Scientist: The target is bacterial ribosomal RNA small subunit methyltransferase I.

Target sequence: MTTGRLLLAATPLGQAGDASARLVAALRSADVVAAEDTRRIRTLAQTLDVTPSGKVVSFFDQNEAARVPWLVEEIAAGATVLVVSDAGMPLVSDPGYRLVTACVAAGQRVECLPGPSAVTTALAVSGLPCDRFCFEGFAPRKHAARLTWFGALAAEPRTWVFFESPRRLAECLRDAAARLGADRQAVVCRELTKTHEEVRRGTLGELAEWAADGVLGEITVVVAGAVARVDVDELVAEVVARVDAGAGVKDACAEVIAANPGAPSRRDLYDAVLRARQ

Starting minibinder: MSEEERRELKRRAALLYREKKKAQAEFLRKEDEYKRKRAEEGEDPEAAGENAAARAELDRVKDEFYRAKERLSA

A model of the two together, with the target as the first chain:
Amino acid sequence: MTTGRLLLAATPLGQAGDASARLVAALRSADVVAAEDTRRIRTLAQTLDVTPSGKVVSFFDQNEAARVPWLVEEIAAGATVLVVSDAGMPLVSDPGYRLVTACVAAGQRVECLPGPSAVTTALAVSGLPCDRFCFEGFAPRKHAARLTWFGALAAEPRTWVFFESPRRLAECLRDAAARLGADRQAVVCRELTKTHEEVRRGTLGELAEWAADGVLGEITVVVAGAVARVDVDELVAEVVARVDAGAGVKDACAEVIAANPGAPSRRDLYDAVLRARQ
Amino acid sequence: MSEEERRELKRRAALLYREKKKAQAEFLRKEDEYKRKRAEEGEDPEAAGENAAARAELDRVKDEFYRAKERLSA
Repeated sequence: MTTGRLLLAATPLGQAGDASARLVAALRSADVVAAEDTRRIRTLAQTLDVTPSGKVVSFFDQNEAARVPWLVEEIAAGATVLVVSDAGMPLVSDPGYRLVTACVAAGQRVECLPGPSAVTTALAVSGLPCDRFCFEGFAPRKHAARLTWFGALAAEPRTWVFFESPRRLAECLRDAAARLGADRQAVVCRELTKTHEEVRRGTLGELAEWAADGVLGEITVVVAGAVARVDVDELVAEVVARVDAGAGVKDACAEVIAANPGAPSRRDLYDAVLRARQ
Repeated sequence: MSEEERRELKRRAALLYREKKKAQAEFLRKEDEYKRKRAEEGEDPEAAGENAAARAELDRVKDEFYRAKERLSA
């Protein structure tokens, strides 16, 4: 008897116990369950000891546009439509964006049942700053497209996340190393929450070597943001100004370094200052 | 399909929609009873049978309703 609505719900990444109680209730009572793979969602429901009472339909990239008008009509008639992906938060990597846009334009209620996300899970375990981050989707499949894509992200200062297939991972990491630098810090997360979960931290060069023999499972990659290159002559000028005001040279270098993320080492700045004063 | 046939199919779909909602409510009620008894007293074949029967009736009515809806959208 409720007003029709769209529910977007997260599903477990690999542990059925990560399913929220609200996901379980929605699977049970939704009038329509739109799932990326209907066999997978039925298997999950069985594991959760719930039987969907509504209609279960496929809903994936290739049929999303065709399904949207019908799902909007169901909601207008008072139905609760539940959208799930195979794992994690829907819309993070399609499908569902077109449906959400249509529901919003129709003034329909859109709600989210929070839960597991590969993106936020990978960020949480990465050890990289995640106060600000980007999600860039799947890496392009083709070598030339990947190089262009990495090139566009080379100067991105935030930590950023992308997905990749295990089959392409080694090649992808080599392309990343070529464009972002082999010394760029990154984290490869594979099989998050599953029995054989692995979180591998290192430089892109090290990770490319590690992946060369092949890896299995679902892959999420977290890349450290670029550190801005600071003009050393500007930093030298700041040091000199502090010294002219009475500071010791070493103390002035320490202060300038502390104020400027991406500054060179104390030794390098000190040497540059000494050269400039000659 | 004629206008008359379309109007009759719409009427049947509306009746089937109400039957579907009734069957859904009954299945959800029977499933709750079954799960509660199973948790408190262990497996009860009679409750399991009633739950399965309610599910089968819901599946039957869902089939009829969605077939009617498909014909209307053709």

All structures and binding outcomes here come from computation rather than measurement.

The first mutant is K35R, in helix 1 of the binder. What does the lysine touch, and how does arginine compare?

Colleague: K35 rests against target D49 and hydrogen-bonds to its backbone. The mutant ranks far lower than the starting design, which remains the current lead. No reliable bound arrangement emerges, so the arginine's contacts are unknown. Since both side chains are positive, charge alone seems insufficient here. The broad, flat guanidinium group may fit poorly where lysine's compact amine meets the backbone.

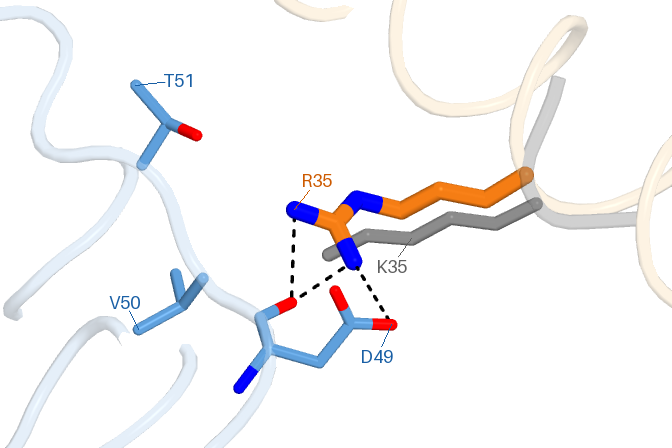
Binder edit K35R beside target D49, V50 and T51, with the old side chain in gray, the new one in orange and target residues in blue. Throughout, dashed lines are the polar contacts of just the one model drawn; the text follows the consensus of the predictions, so the two can differ.

Scientist: What about K35V, replacing that same partner of target D49 with valine?

Colleague: That brings a large predicted loss, and the binder's placement is again uncertain. Valine is short, and its side chain cannot donate a hydrogen bond. Taken with arginine, it suggests that the position depends on both lysine's reach and the shape of its tip.

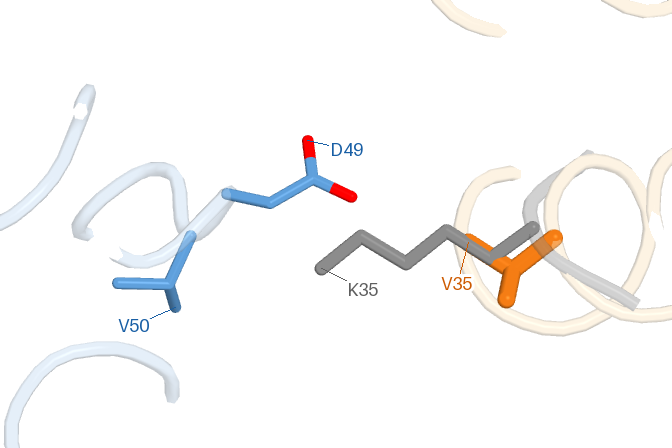
Binder edit K35V, overlaid on the earlier design's pose, with target D49 and V50.

Scientist: Over in helix 2, how does Y66Q fare?

Colleague: Binder Y66 lies against target K55. With glutamine, predicted affinity is lower, and the complex is too uncertain to read contacts from. An aromatic ring offers a broad surface for the hydrocarbon part of a lysine, which a flexible, polar glutamine probably cannot match.

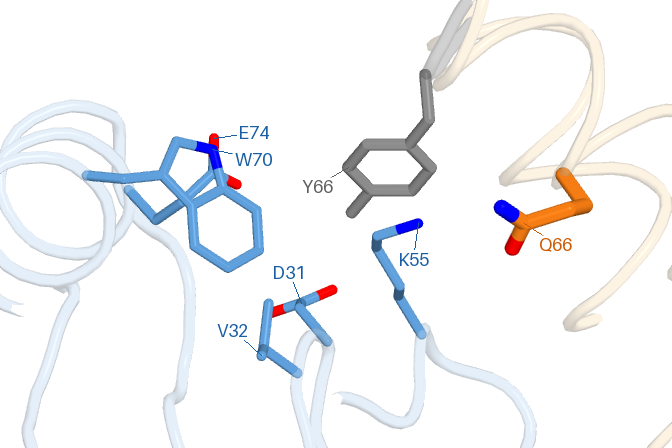
Binder edit Y66Q, superimposed on the earlier design's pose, with target D31, V32, K55, W70 and E74.

Scientist: What happens with L28N in helix 1?

Colleague: Binder L28 nestles against target R28, and its backbone hydrogen-bonds to that arginine. This mutant ranks far below the current lead and has no dependable docking position. Asparagine could in principle keep a backbone bond, so the likelier cost is losing leucine's nonpolar surface. It is also a poorer helix former.

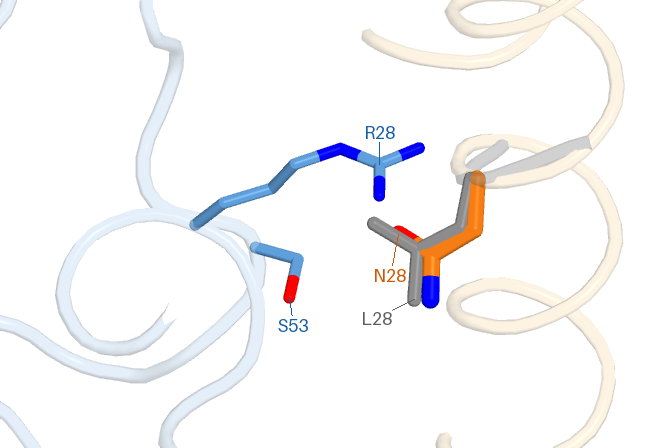
Binder edit L28N, placed on the earlier design's pose, with target R28 and S53.

Scientist: And next door, F27D?

Colleague: The ring of binder F27 covers target T51 and S53. Predicted affinity is much lower with aspartate, and where the binder would sit is unresolved. I infer that a small, charged group cannot replace the ring's packing and would be costly to shield from water there.

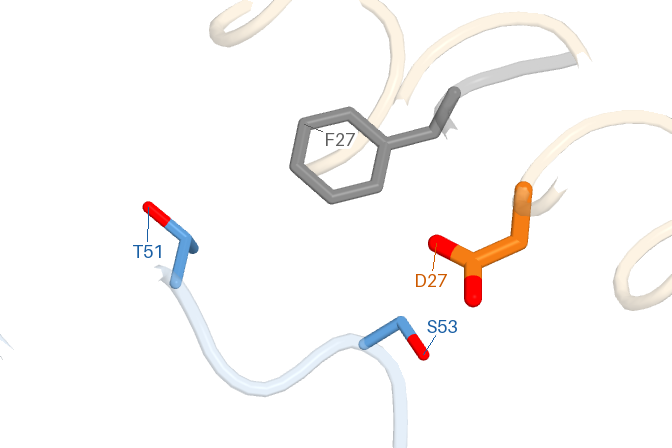
Binder edit F27D, overlaid on the earlier design's pose, with target T51 and S53.

Scientist: E31Y puts a ring one turn farther along helix 1. What does it replace, and how does it rank?

Colleague: Binder E31 forms a salt bridge with target R28. The mutant ranks lower, with no trustworthy picture of the complex. Tyrosine removes the charge pairing and adds considerable bulk. Either could matter, and this edit cannot separate them.

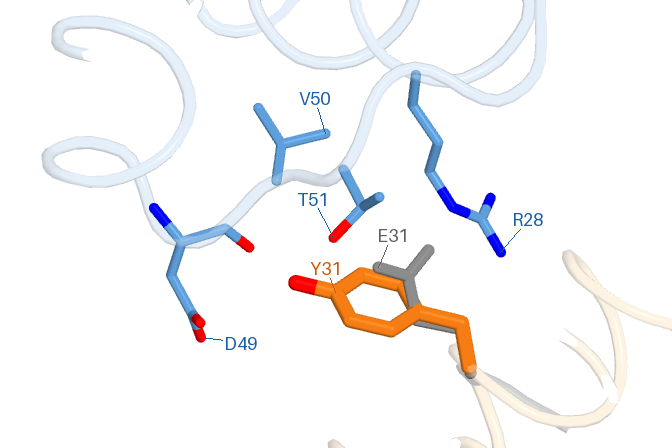
Binder edit E31Y, set on the earlier design's pose, with target R28, D49, V50 and T51.

Scientist: Suppose that glutamate, paired with target R28, becomes aspartate instead. What does E31D do?

Colleague: It gives a predicted gain and becomes the current lead. Binder D31 gives up the bridge to target R28 and only grazes target T51. Elsewhere, binder K20 gains a salt bridge with the target's own D31, and binder K35 gains a hydrogen bond to target T51. The original bridge therefore looks dispensable. A shorter side chain may let the helix settle so that other residues engage, which would also make bulk the likelier problem with tyrosine.

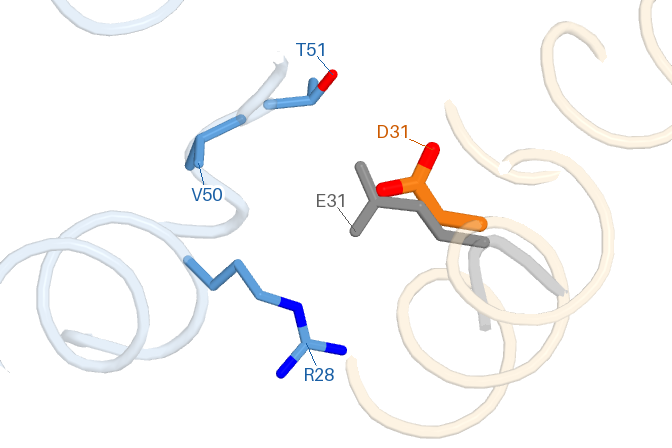
Binder edit E31D near target R28, V50 and T51.

Scientist: With E31D carried forward, what comes of F65Y in helix 2?

Colleague: Binder F65 has no persistent contact with the target. The mutant ranks higher, so F65Y joins E31D in the current lead. The tyrosine just brushes target E74. Its hydroxyl may suit this polar edge better than a bare ring does, but so faint a contact doesn't establish the cause.

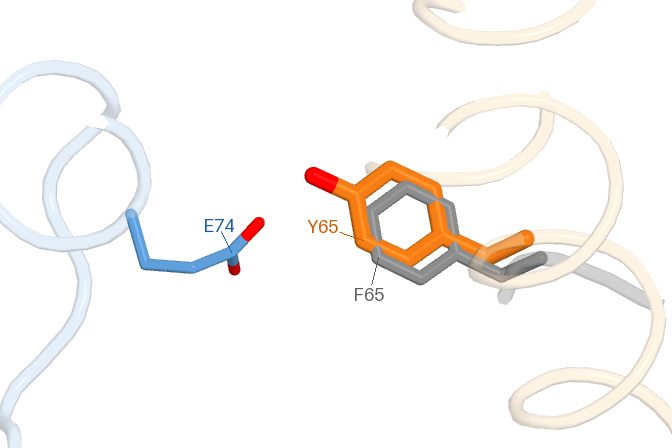
Binder edit F65Y with target E74.

Scientist: How does the binder respond to D31P?

Colleague: Its aspartate makes only glancing contact with target T51. Proline causes a large predicted loss, leaving no well-defined binding mode. It lacks the backbone amide hydrogen that a helix relies on, so it probably distorts helix 1 amid binder F27, L28 and K35. A residue with little contact of its own can still matter by keeping its neighbours aligned.

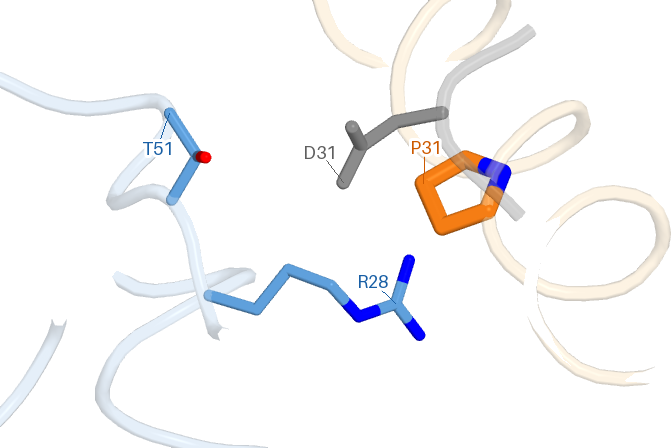
Binder edit D31P beside target R28 and T51.

Scientist: Farther along that helix, what about R38Y?

Colleague: Binder R38 makes a salt bridge to target D49. Predicted affinity falls far below that of the current lead, and the mutant cannot be placed on the target with any certainty. Neutral tyrosine cannot supply the same charge pairing, which plausibly secures this end of the helix.

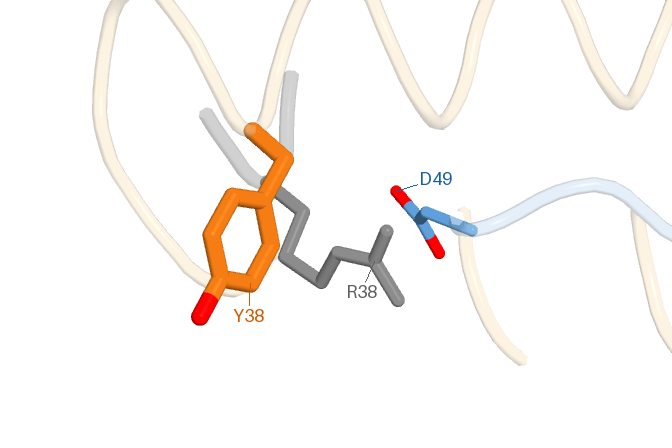
Binder edit R38Y with target D49.

Scientist: A13I lies toward the beginning of helix 1. Does it change anything?

Colleague: Binder A13 makes no lasting contact with the target. Predicted affinity is higher with isoleucine, and the current lead now carries A13I along with E31D and F65Y. The new side chain doesn't engage the target consistently either, so the contacts leave this gain unexplained.

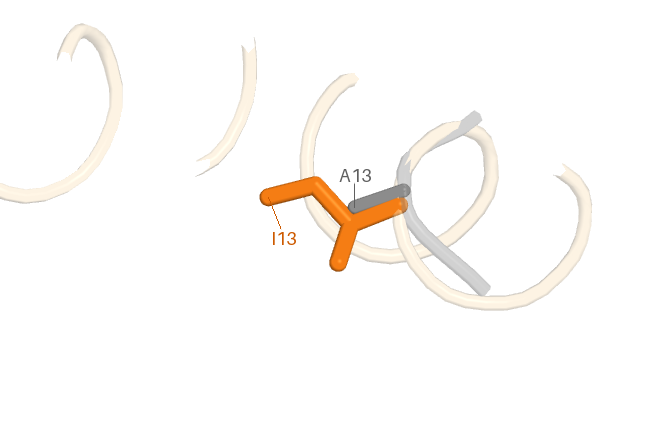
Binder edit A13I, with no target residue near enough to draw.

Scientist: And D44S, in the binder's loop?

Colleague: The aspartate has no regular partner on the target. This mutant ranks about the same, so the current lead keeps D44. Serine finds no partner either, consistent with a position away from the interface that accepts either small polar residue.

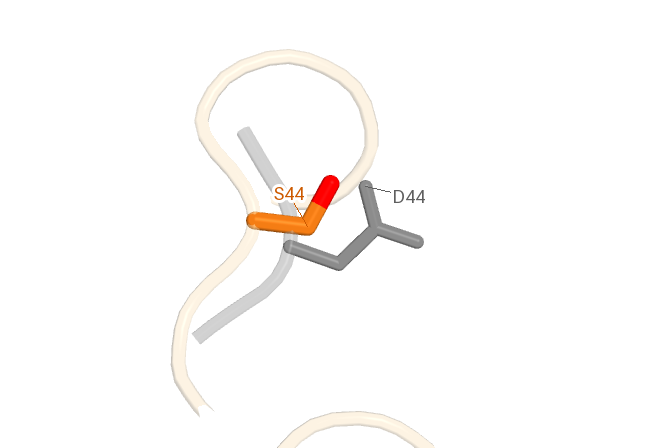
Binder edit D44S, with no target residue close enough to show.

Scientist: Back in helix 2, how does Y66T compare?

Colleague: Binder Y66 is the ring leaning on target K55. Swapping it for threonine produces a large predicted loss. T66 scarcely reaches that lysine, and its branched side chain is less suited to a helix. With glutamine also ranking lower, the shared explanation is probably the missing ring surface. Simply keeping a hydroxyl does not appear to compensate.

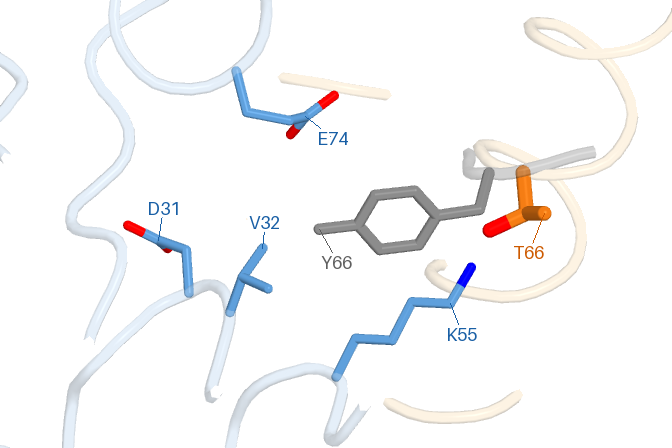
Binder edit Y66T with target D31, V32, K55 and E74.

Scientist: What does D31M do on the binder?

Colleague: It replaces the aspartate that skims target T51, and the mutant ranks much lower. Methionine fits against target R28 and T51, but its neighbours lose contacts. Binder L28 no longer makes its backbone hydrogen bond to target R28, while binder K35 loses both its packing against target D49 and its hydrogen bond to target T51. The longer side chain may prop the helix out of position. That would fit glutamate and tyrosine also being less favored than aspartate, with proline posing a separate backbone problem.

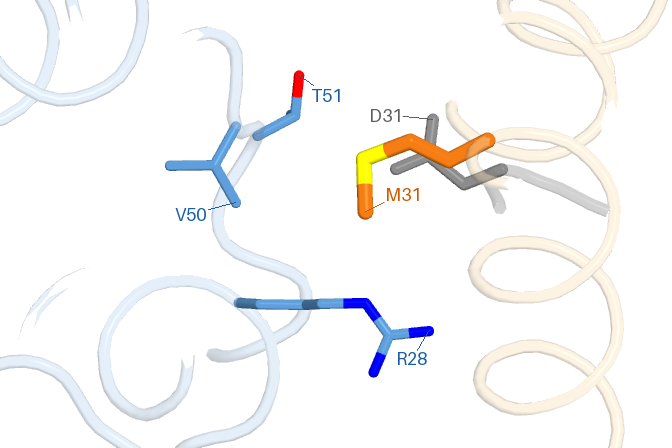
Binder edit D31M near target R28, V50 and T51.

Scientist: Which design ranks highest overall?

Colleague: The one combining A13I, E31D and F65Y. It ranks far higher than the start, and its interface is predicted with confidence.

Its sequence is: MSEEERRELKRRIALLYREKKKAQAEFLRKDDEYKRKRAEEGEDPEAAGENAAARAELDRVKDEYYRAKERLSA

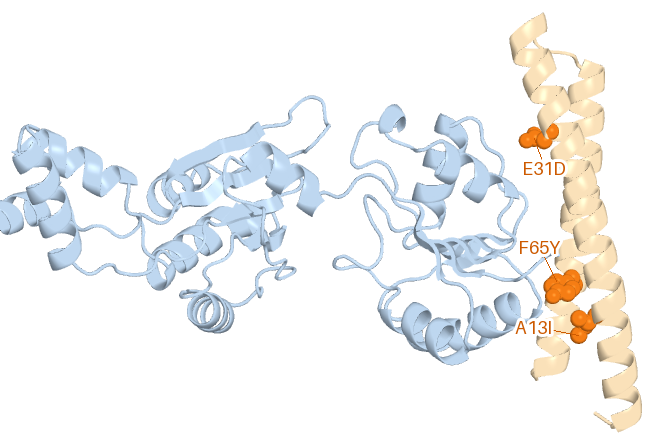
The whole final complex, with the target in pale blue, the binder in pale orange and the side chains that differ from the start as orange spheres.

Scientist: So what does this target want from a binder?

Colleague: The predictions favor nonpolar packing flanked by well-placed charges. On binder helix 1, that means an aromatic F27 over target T51 and S53, and L28 against target R28 and S53. They also favor lysine at 35, bonding to target T51 and the backbone of D49, and a positive R38 paired with target D49. On helix 2, they favor the ring of Y66 against target K55.

Other modelled contacts support these, though no edit tests them. Binder K20 and K21 pair with target D31, binder D32 with target R28, and binder K69 with target E74. Binder Q24 hydrogen-bonds to target S53 and the S29 backbone, binder L58 sits against target S53, and binder K62 bonds to the backbone of target S53 and G54.

At binder position 31, short aspartate is preferred over longer side chains or proline. Tyrosine at 65 and isoleucine at 13 also raise predicted affinity, for less clear reasons. The predictions argue against trading the packing residues for smaller polar ones, disturbing the binder's partners for target D49, or adding contact at one position at the expense of the hydrogen bonds around it.